# Mutations in a nanobody designed against FeoA

The target is FeoA from Methanobacteriaceae: MTTVNDLKPGETGIVKRHKVKGSLGKHLKEMGLVNGTPIKLERVAPLGYPVEIRIQGFSLALRKEEAESIELE

The starting nanobody, numbered sequentially along its chain, is: QVQLQESGGGLVQAGGSLRLSCAASGRTISRFIMGWYRQAPGKEREFVATINIYGLPIYADSVKGRFTISRDNAKNTVYLQMNSLKPEDTAVYYCAAVDVDPDDDDDDDGDEMNYWGQGTQVTVSS

Structure prediction before any mutation:
Amino acid sequence: MTTVNDLKPGETGIVKRHKVKGSLGKHLKEMGLVNGTPIKLERVAPLGYPVEIRIQGFSLALRKEEAESIELE
Amino acid sequence: QVQLQESGGGLVQAGGSLRLSCAASGRTISRFIMGWYRQAPGKEREFVATINIYGLPIYADSVKGRFTISRDNAKNTVYLQMNSLKPEDTAVYYCAAVDVDPDDDDDDDGDEMNYWGQGTQVTVSS
Repeated sequence: MTTVNDLKPGETGIVKRHKVKGSLGKHLKEMGLVNGTPIKLERVAPLGYPVEIRIQGFSLALRKEEAESIELE
Repeated sequence: QVQLQESGGGLVQAGGSLRLSCAASGRTISRFIMGWYRQAPGKEREFVATINIYGLPIYADSVKGRFTISRDNAKNTVYLQMNSLKPEDTAVYYCAAVDVDPDDDDDDDGDEMNYWGQGTQVTVSS
């Protein structure tokens, strides 16, 4: 199973599904994060997390648990 | 439950344009993520574009700059304007949808498109 945690800076993955819970999960769904959406890892903090992802039109920081919850194709 | 019906497919020469429509019925689509996927013979279905509940689109890299997705919630319809068509755009195009406010608390483990149309053929000749 590949997740956002498996990306390196500059790499793009294709979302298979996500199981991000809580208000962030609802927000991602409302913004259009669905199967097939391209998602790019832009940066990784010095200690490995949070990681910053880019989806066309917005960026957000993910904690380890959140990055693990986004499965990639 | 929502039903999706695509239209507007057909045969077009390379460099041409087509506009696909997806009419939804059963429920209003204002709280749905709407999208287009396509499948060429012998290939897996691939993402083309989505448009979120606020009207913001996301495109596959292969179509960005050439295709435009839009929605008209008053008409319960989603469109895909396809310009500068190439033979590699030949596929069956499917409209898809997912409700951002699902009926059930244990719904979902994901963000998968729940509703699909039957598809419309687009053929781009060289």

All structures and binding effects here are predictions drawn from modelled interfaces, and none has been measured.

Q: What does T50Y, in CDR2, do to the nanobody's binding?

A: It is predicted to impair binding, so the starting design remains the baseline. Binder T50 only grazes target G32 and V34. A much larger tyrosine may not fit against that loop, but this variant has no reliable modelled pose to confirm it.

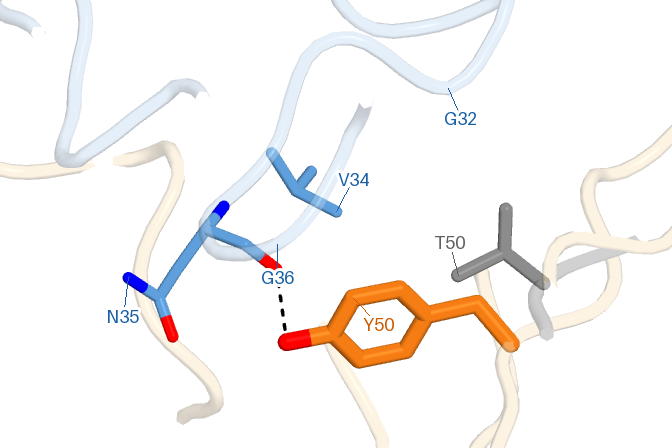
T50Y is shown with the old side chain in gray, the new one in orange, and target G32, V34, N35 and G36 in blue. These views use one predicted model apiece and draw its polar contacts as dashes; the text goes by what most predictions agree on, which may be fewer bonds.

Q: Does P57I, in CDR2, undermine what the baseline already does well?

A: Yes, predicted binding suffers, and the proline stays. Binder P57 makes only glancing contact with target Q56. The isoleucine cannot be placed with confidence, so the contacts do not explain the loss.

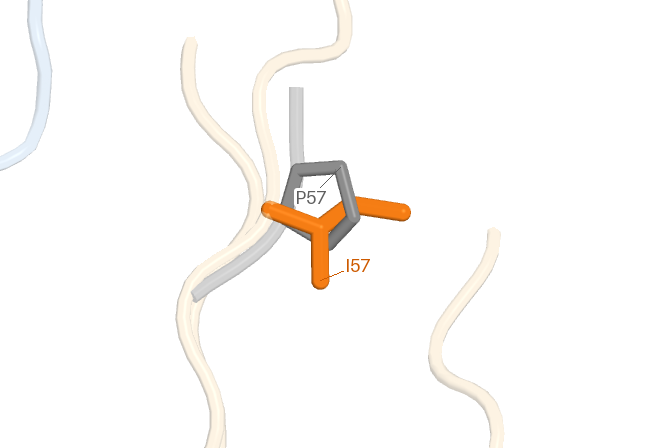
P57I is shown with no target residue near enough to draw.

Q: If we make D108N, in CDR3, do we lose affinity?

A: No, predicted affinity is about the same, and the baseline stands. Binder D108 just reaches target K21. The variant's pose is uncertain, but the result suggests that a negative charge near this lysine contributes little.

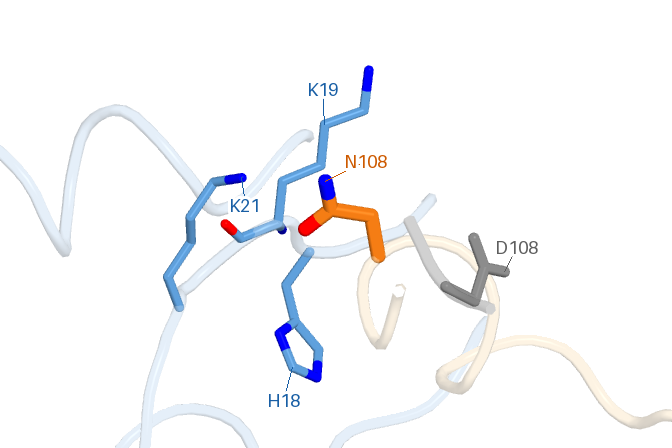
D108N is shown with target H18, K19 and K21.

Q: How does L56M, in CDR2, rate as a change to binding?

A: Neutral, by prediction, and it is not adopted. Binder L56 has no persistent contact with the target in this baseline, and the methionine's placement is unresolved. Exchanging similar hydrophobic side chains at a loosely engaged position plausibly changes little.

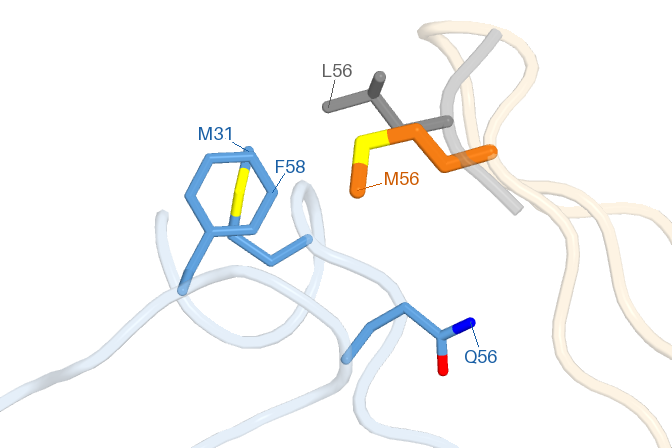
L56M is shown with target M31, Q56 and F58.

Q: Is P57T, in CDR2, deleterious to binding?

A: No, it is predicted to be neutral, and the baseline is unchanged. Neither the proline ring nor its light touch on target Q56 seems essential. Threonine is smaller and more polar than isoleucine, which may be why it is better tolerated, though neither variant has a dependable pose.

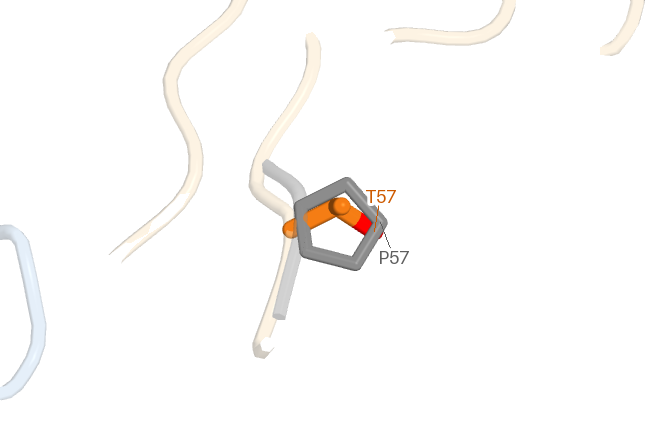
P57T is shown with no target residue within drawing range.

Q: Does the CDR3 variant V98L retain, exceed or fall short of the baseline's binding?

A: It is predicted to exceed it and becomes the baseline. Binder V98 only brushes target V34, whereas the longer leucine rests against helix residue K29, probably using the nonpolar part of that lysine. The added reach appears to outweigh a lost contact between binder F47 and target P38.

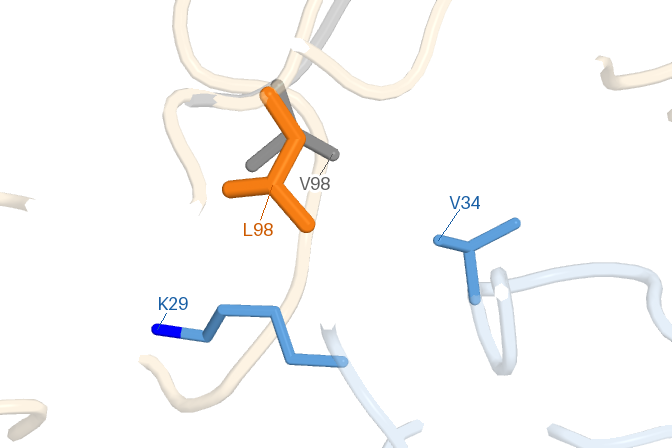
V98L is shown with target K29 and V34.

Q: What does E112Q, in CDR3, do to binding?

A: It leaves predicted binding essentially unchanged and is not kept. Binder E112 has marginal contact with target R17 in this baseline, and the uncharged glutamine has no lasting partner. The charge pairing seems to add little.

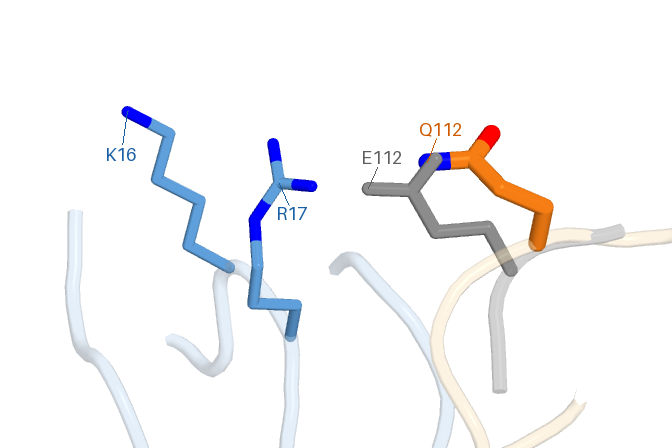
E112Q is shown with target K16 and R17.

Q: Does D111G, in CDR3, undermine what the baseline does well?

A: No, it is predicted to build on it, and it is carried forward. Binder D111 lies against target H18, while G111 forms a backbone-to-backbone hydrogen bond with target N35. Neighbouring G110 gains a similar bond with target H18. Binder Y54 also gains contact with target E30, although L98 loses its packing against target K29. Removing the side chain probably lets the loop settle close enough for the main chains to pair.

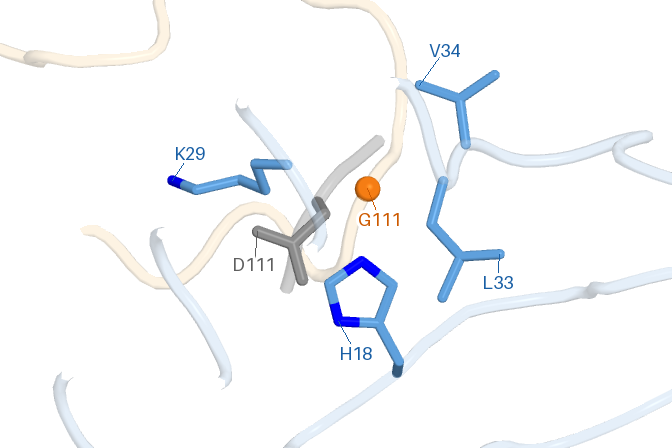
D111G is shown with target H18, K29, L33 and V34.

Q: If we make Y54L in CDR2 together with V100L in CDR3, do we lose affinity?

A: No, computed affinity holds roughly level, and neither mutation is kept. Binder Y54 rests on target E30 and M31, while L54 finds no stable contact. At binder position 100, leucine covers target K29 and E30 as valine does. Binder I53 and L56 lose their packing on target E30 and F58 respectively, but binder D101 is also no longer close to the like charge of E30. Losses and gains may cancel.

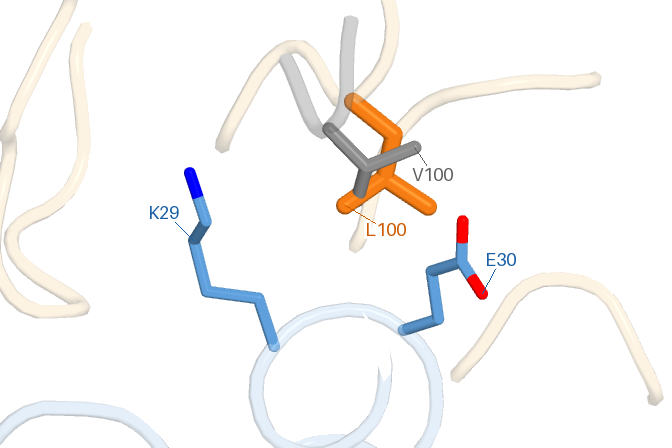
V100L is shown with target K29 and E30.

Q: How does I58Y, in CDR2, rate as a change to binding?

A: Very harmful, by prediction, so the isoleucine stays. Binder I58 nestles against target T37 and I55, a strand surface suited to a compact hydrophobic side chain. Tyrosine is probably too bulky there, though its pose cannot be established.

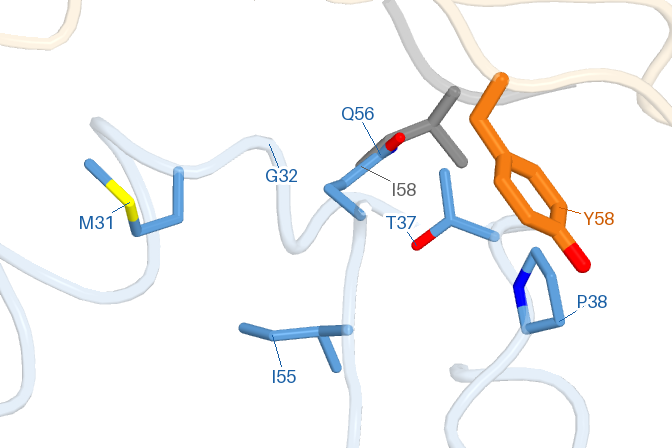
I58Y is shown with target residues including T37, P38, I55 and Q56.

Q: Is Y54L on its own deleterious to binding?

A: Yes, it is predicted to be deleterious, and the tyrosine is retained. Leucine gives up the ring's contacts with target E30 and M31. Binder L56 also loses target F58, and binder K64 loses target Q56. The broad aromatic side chain seems to reach the helix where leucine cannot. Since the double mutation is neutral, V100L may offset this loss, though it is not tested alone.

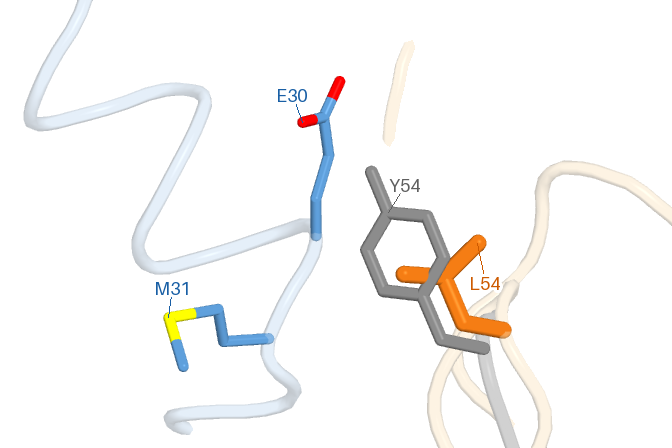
Y54L is shown with target E30 and M31.

Q: Does the CDR3 variant G111L retain, exceed or fall short of the baseline's binding?

A: It is predicted to fall far short and is set aside. Leucine keeps the backbone bond to target N35 and adds packing against H18, K29, L33 and V34. However, binder G110 loses its backbone bond to target H18, and binder L56 loses target F58. The side chain probably props the loop out of position, at a cost the extra packing cannot repay.

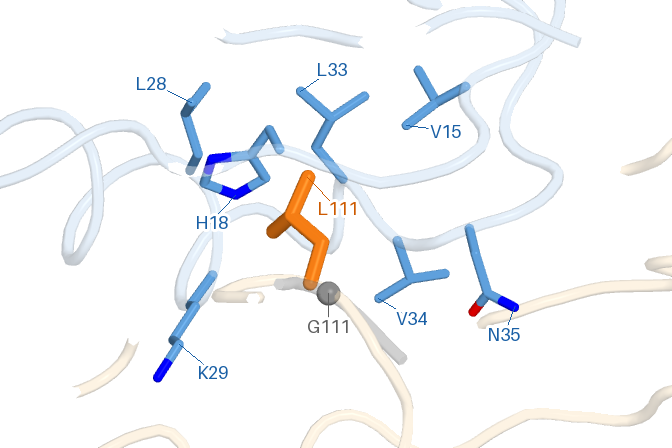
G111L is shown with target residues including H18, K29, L33, V34 and N35.

Q: What do L56I in CDR2 and L98R in CDR3 together do to binding?

A: They greatly enhance predicted binding, and both enter the baseline. Binder L56 sits against target G57 and F58, whereas I56 only skims M31. Binder L98 lightly touches target K29 and V34, and R98 puts a positive charge near K29, which would ordinarily be unfavorable.

These local contacts do not explain the gain, which may arise further along CDR3. Binder D109 now packs against target R17 and hydrogen bonds to the H18 backbone, and the backbone of binder G110 gains a further bond to H18. A salt bridge between binder E112 and target R17 is lost. Neither mutation can be credited alone.

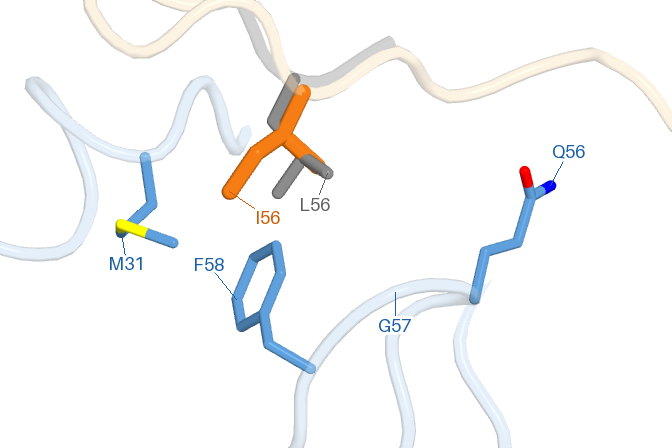
L56I is shown with target M31, Q56, G57 and F58.

Q: Does G110T, in CDR3, undermine what the baseline does well?

A: Yes, predicted binding drops sharply, and the glycine stays. Threonine preserves the main-chain pairing with target H18 but loses the glycine's additional hydrogen bond to that residue. Binder D109 lets go of target R17 and H18, and binder F47 loses target V34. A branched side chain may prevent the loop shape that these contacts require.

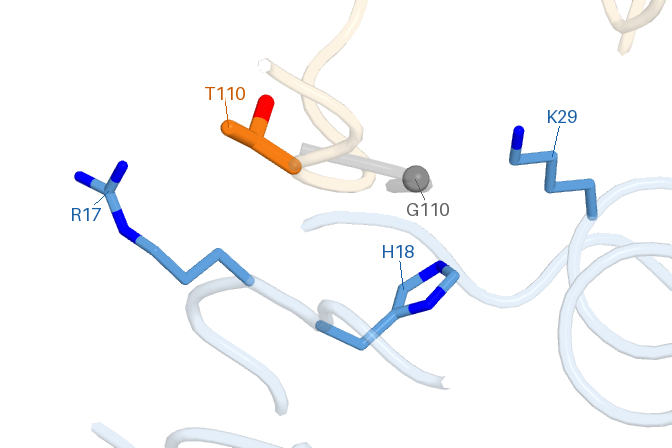
G110T is shown with target R17, H18 and K29.

Q: If we make G111T, in CDR3, do we lose affinity?

A: Yes, predicted affinity falls steeply, and the baseline stands. Threonine keeps the backbone bond to target N35, bonds to the K16 backbone, and packs against R17, H18, V34 and N35. Binder D109 even gains a salt bridge with R17. Yet binder positions 109, 110 and 111 all lose hydrogen bonding to target H18. Aspartate, leucine and threonine each fare worse than glycine here, suggesting that a side chain interferes with the loop's fit around H18.

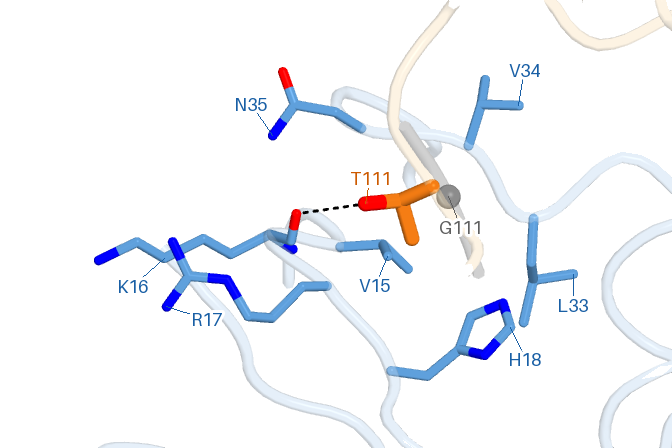
G111T is shown with target residues including K16, R17, H18, V34 and N35.

Q: How does I33V, in CDR1, rate as a change to binding?

A: Beneficial, by prediction, and it is kept. Binder I33 contacts target K29, E30 and G32, while the shorter valine retains only G32. The contacts alone do not explain the gain, though a smaller side chain may ease crowding at the end of the target helix.

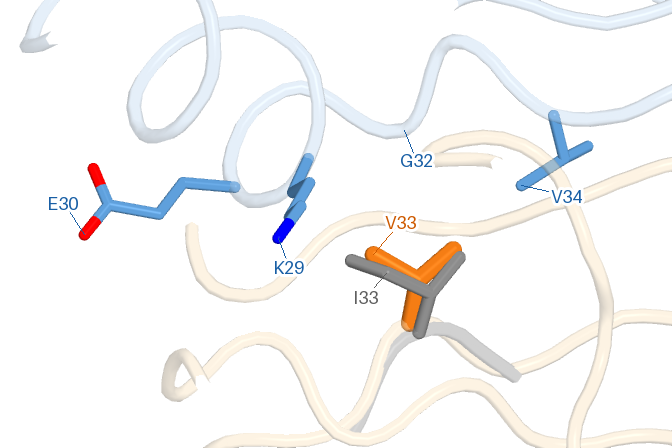
I33V is shown with target K29, E30, G32 and V34.

The best design overall carries I33V, L56I, V98R and D111G. It is predicted to bind far better than the start, and its interface is modelled with confidence. Its sequence is: QVQLQESGGGLVQAGGSLRLSCAASGRTISRFVMGWYRQAPGKEREFVATINIYGIPIYADSVKGRFTISRDNAKNTVYLQMNSLKPEDTAVYYCAARDVDPDDDDDDDGGEMNYWGQGTQVTVSS

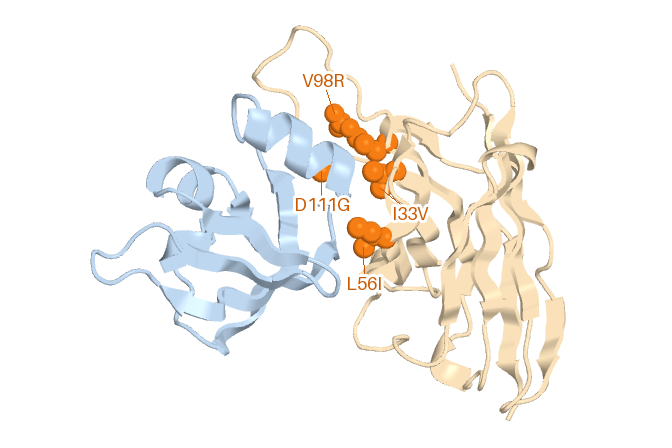
The final complex is shown with the target in pale blue, the binder in pale orange, and side chains that differ from the start as orange spheres.

Against this target, the predictions favor a CDR3 whose backbone can hydrogen bond to target H18 and N35. That means glycine at binder positions 110 and 111, supported by D109 against target R17 and H18. Around the target's K29 to G32 stretch, they favor aromatic Y54 and small hydrophobic V33 on the binder, with an aliphatic residue at 100. The final model also has a salt bridge from binder R31 to target E30, and hydrogen bonds from binder N52 and Y37 to the backbones of target M31 and N35, though these positions are not varied.

On target T37, I55 and F58, the predictions favor the binder's compact, hydrophobic I58. Binder I56 and R98 are favored as a pair, while the charges at 108 and 112 appear individually dispensable. The binder changes to avoid are tyrosine at 50 or 58, isoleucine at 57, leucine at 54 on its own, and side chains at 110 or 111, even ones that add contacts.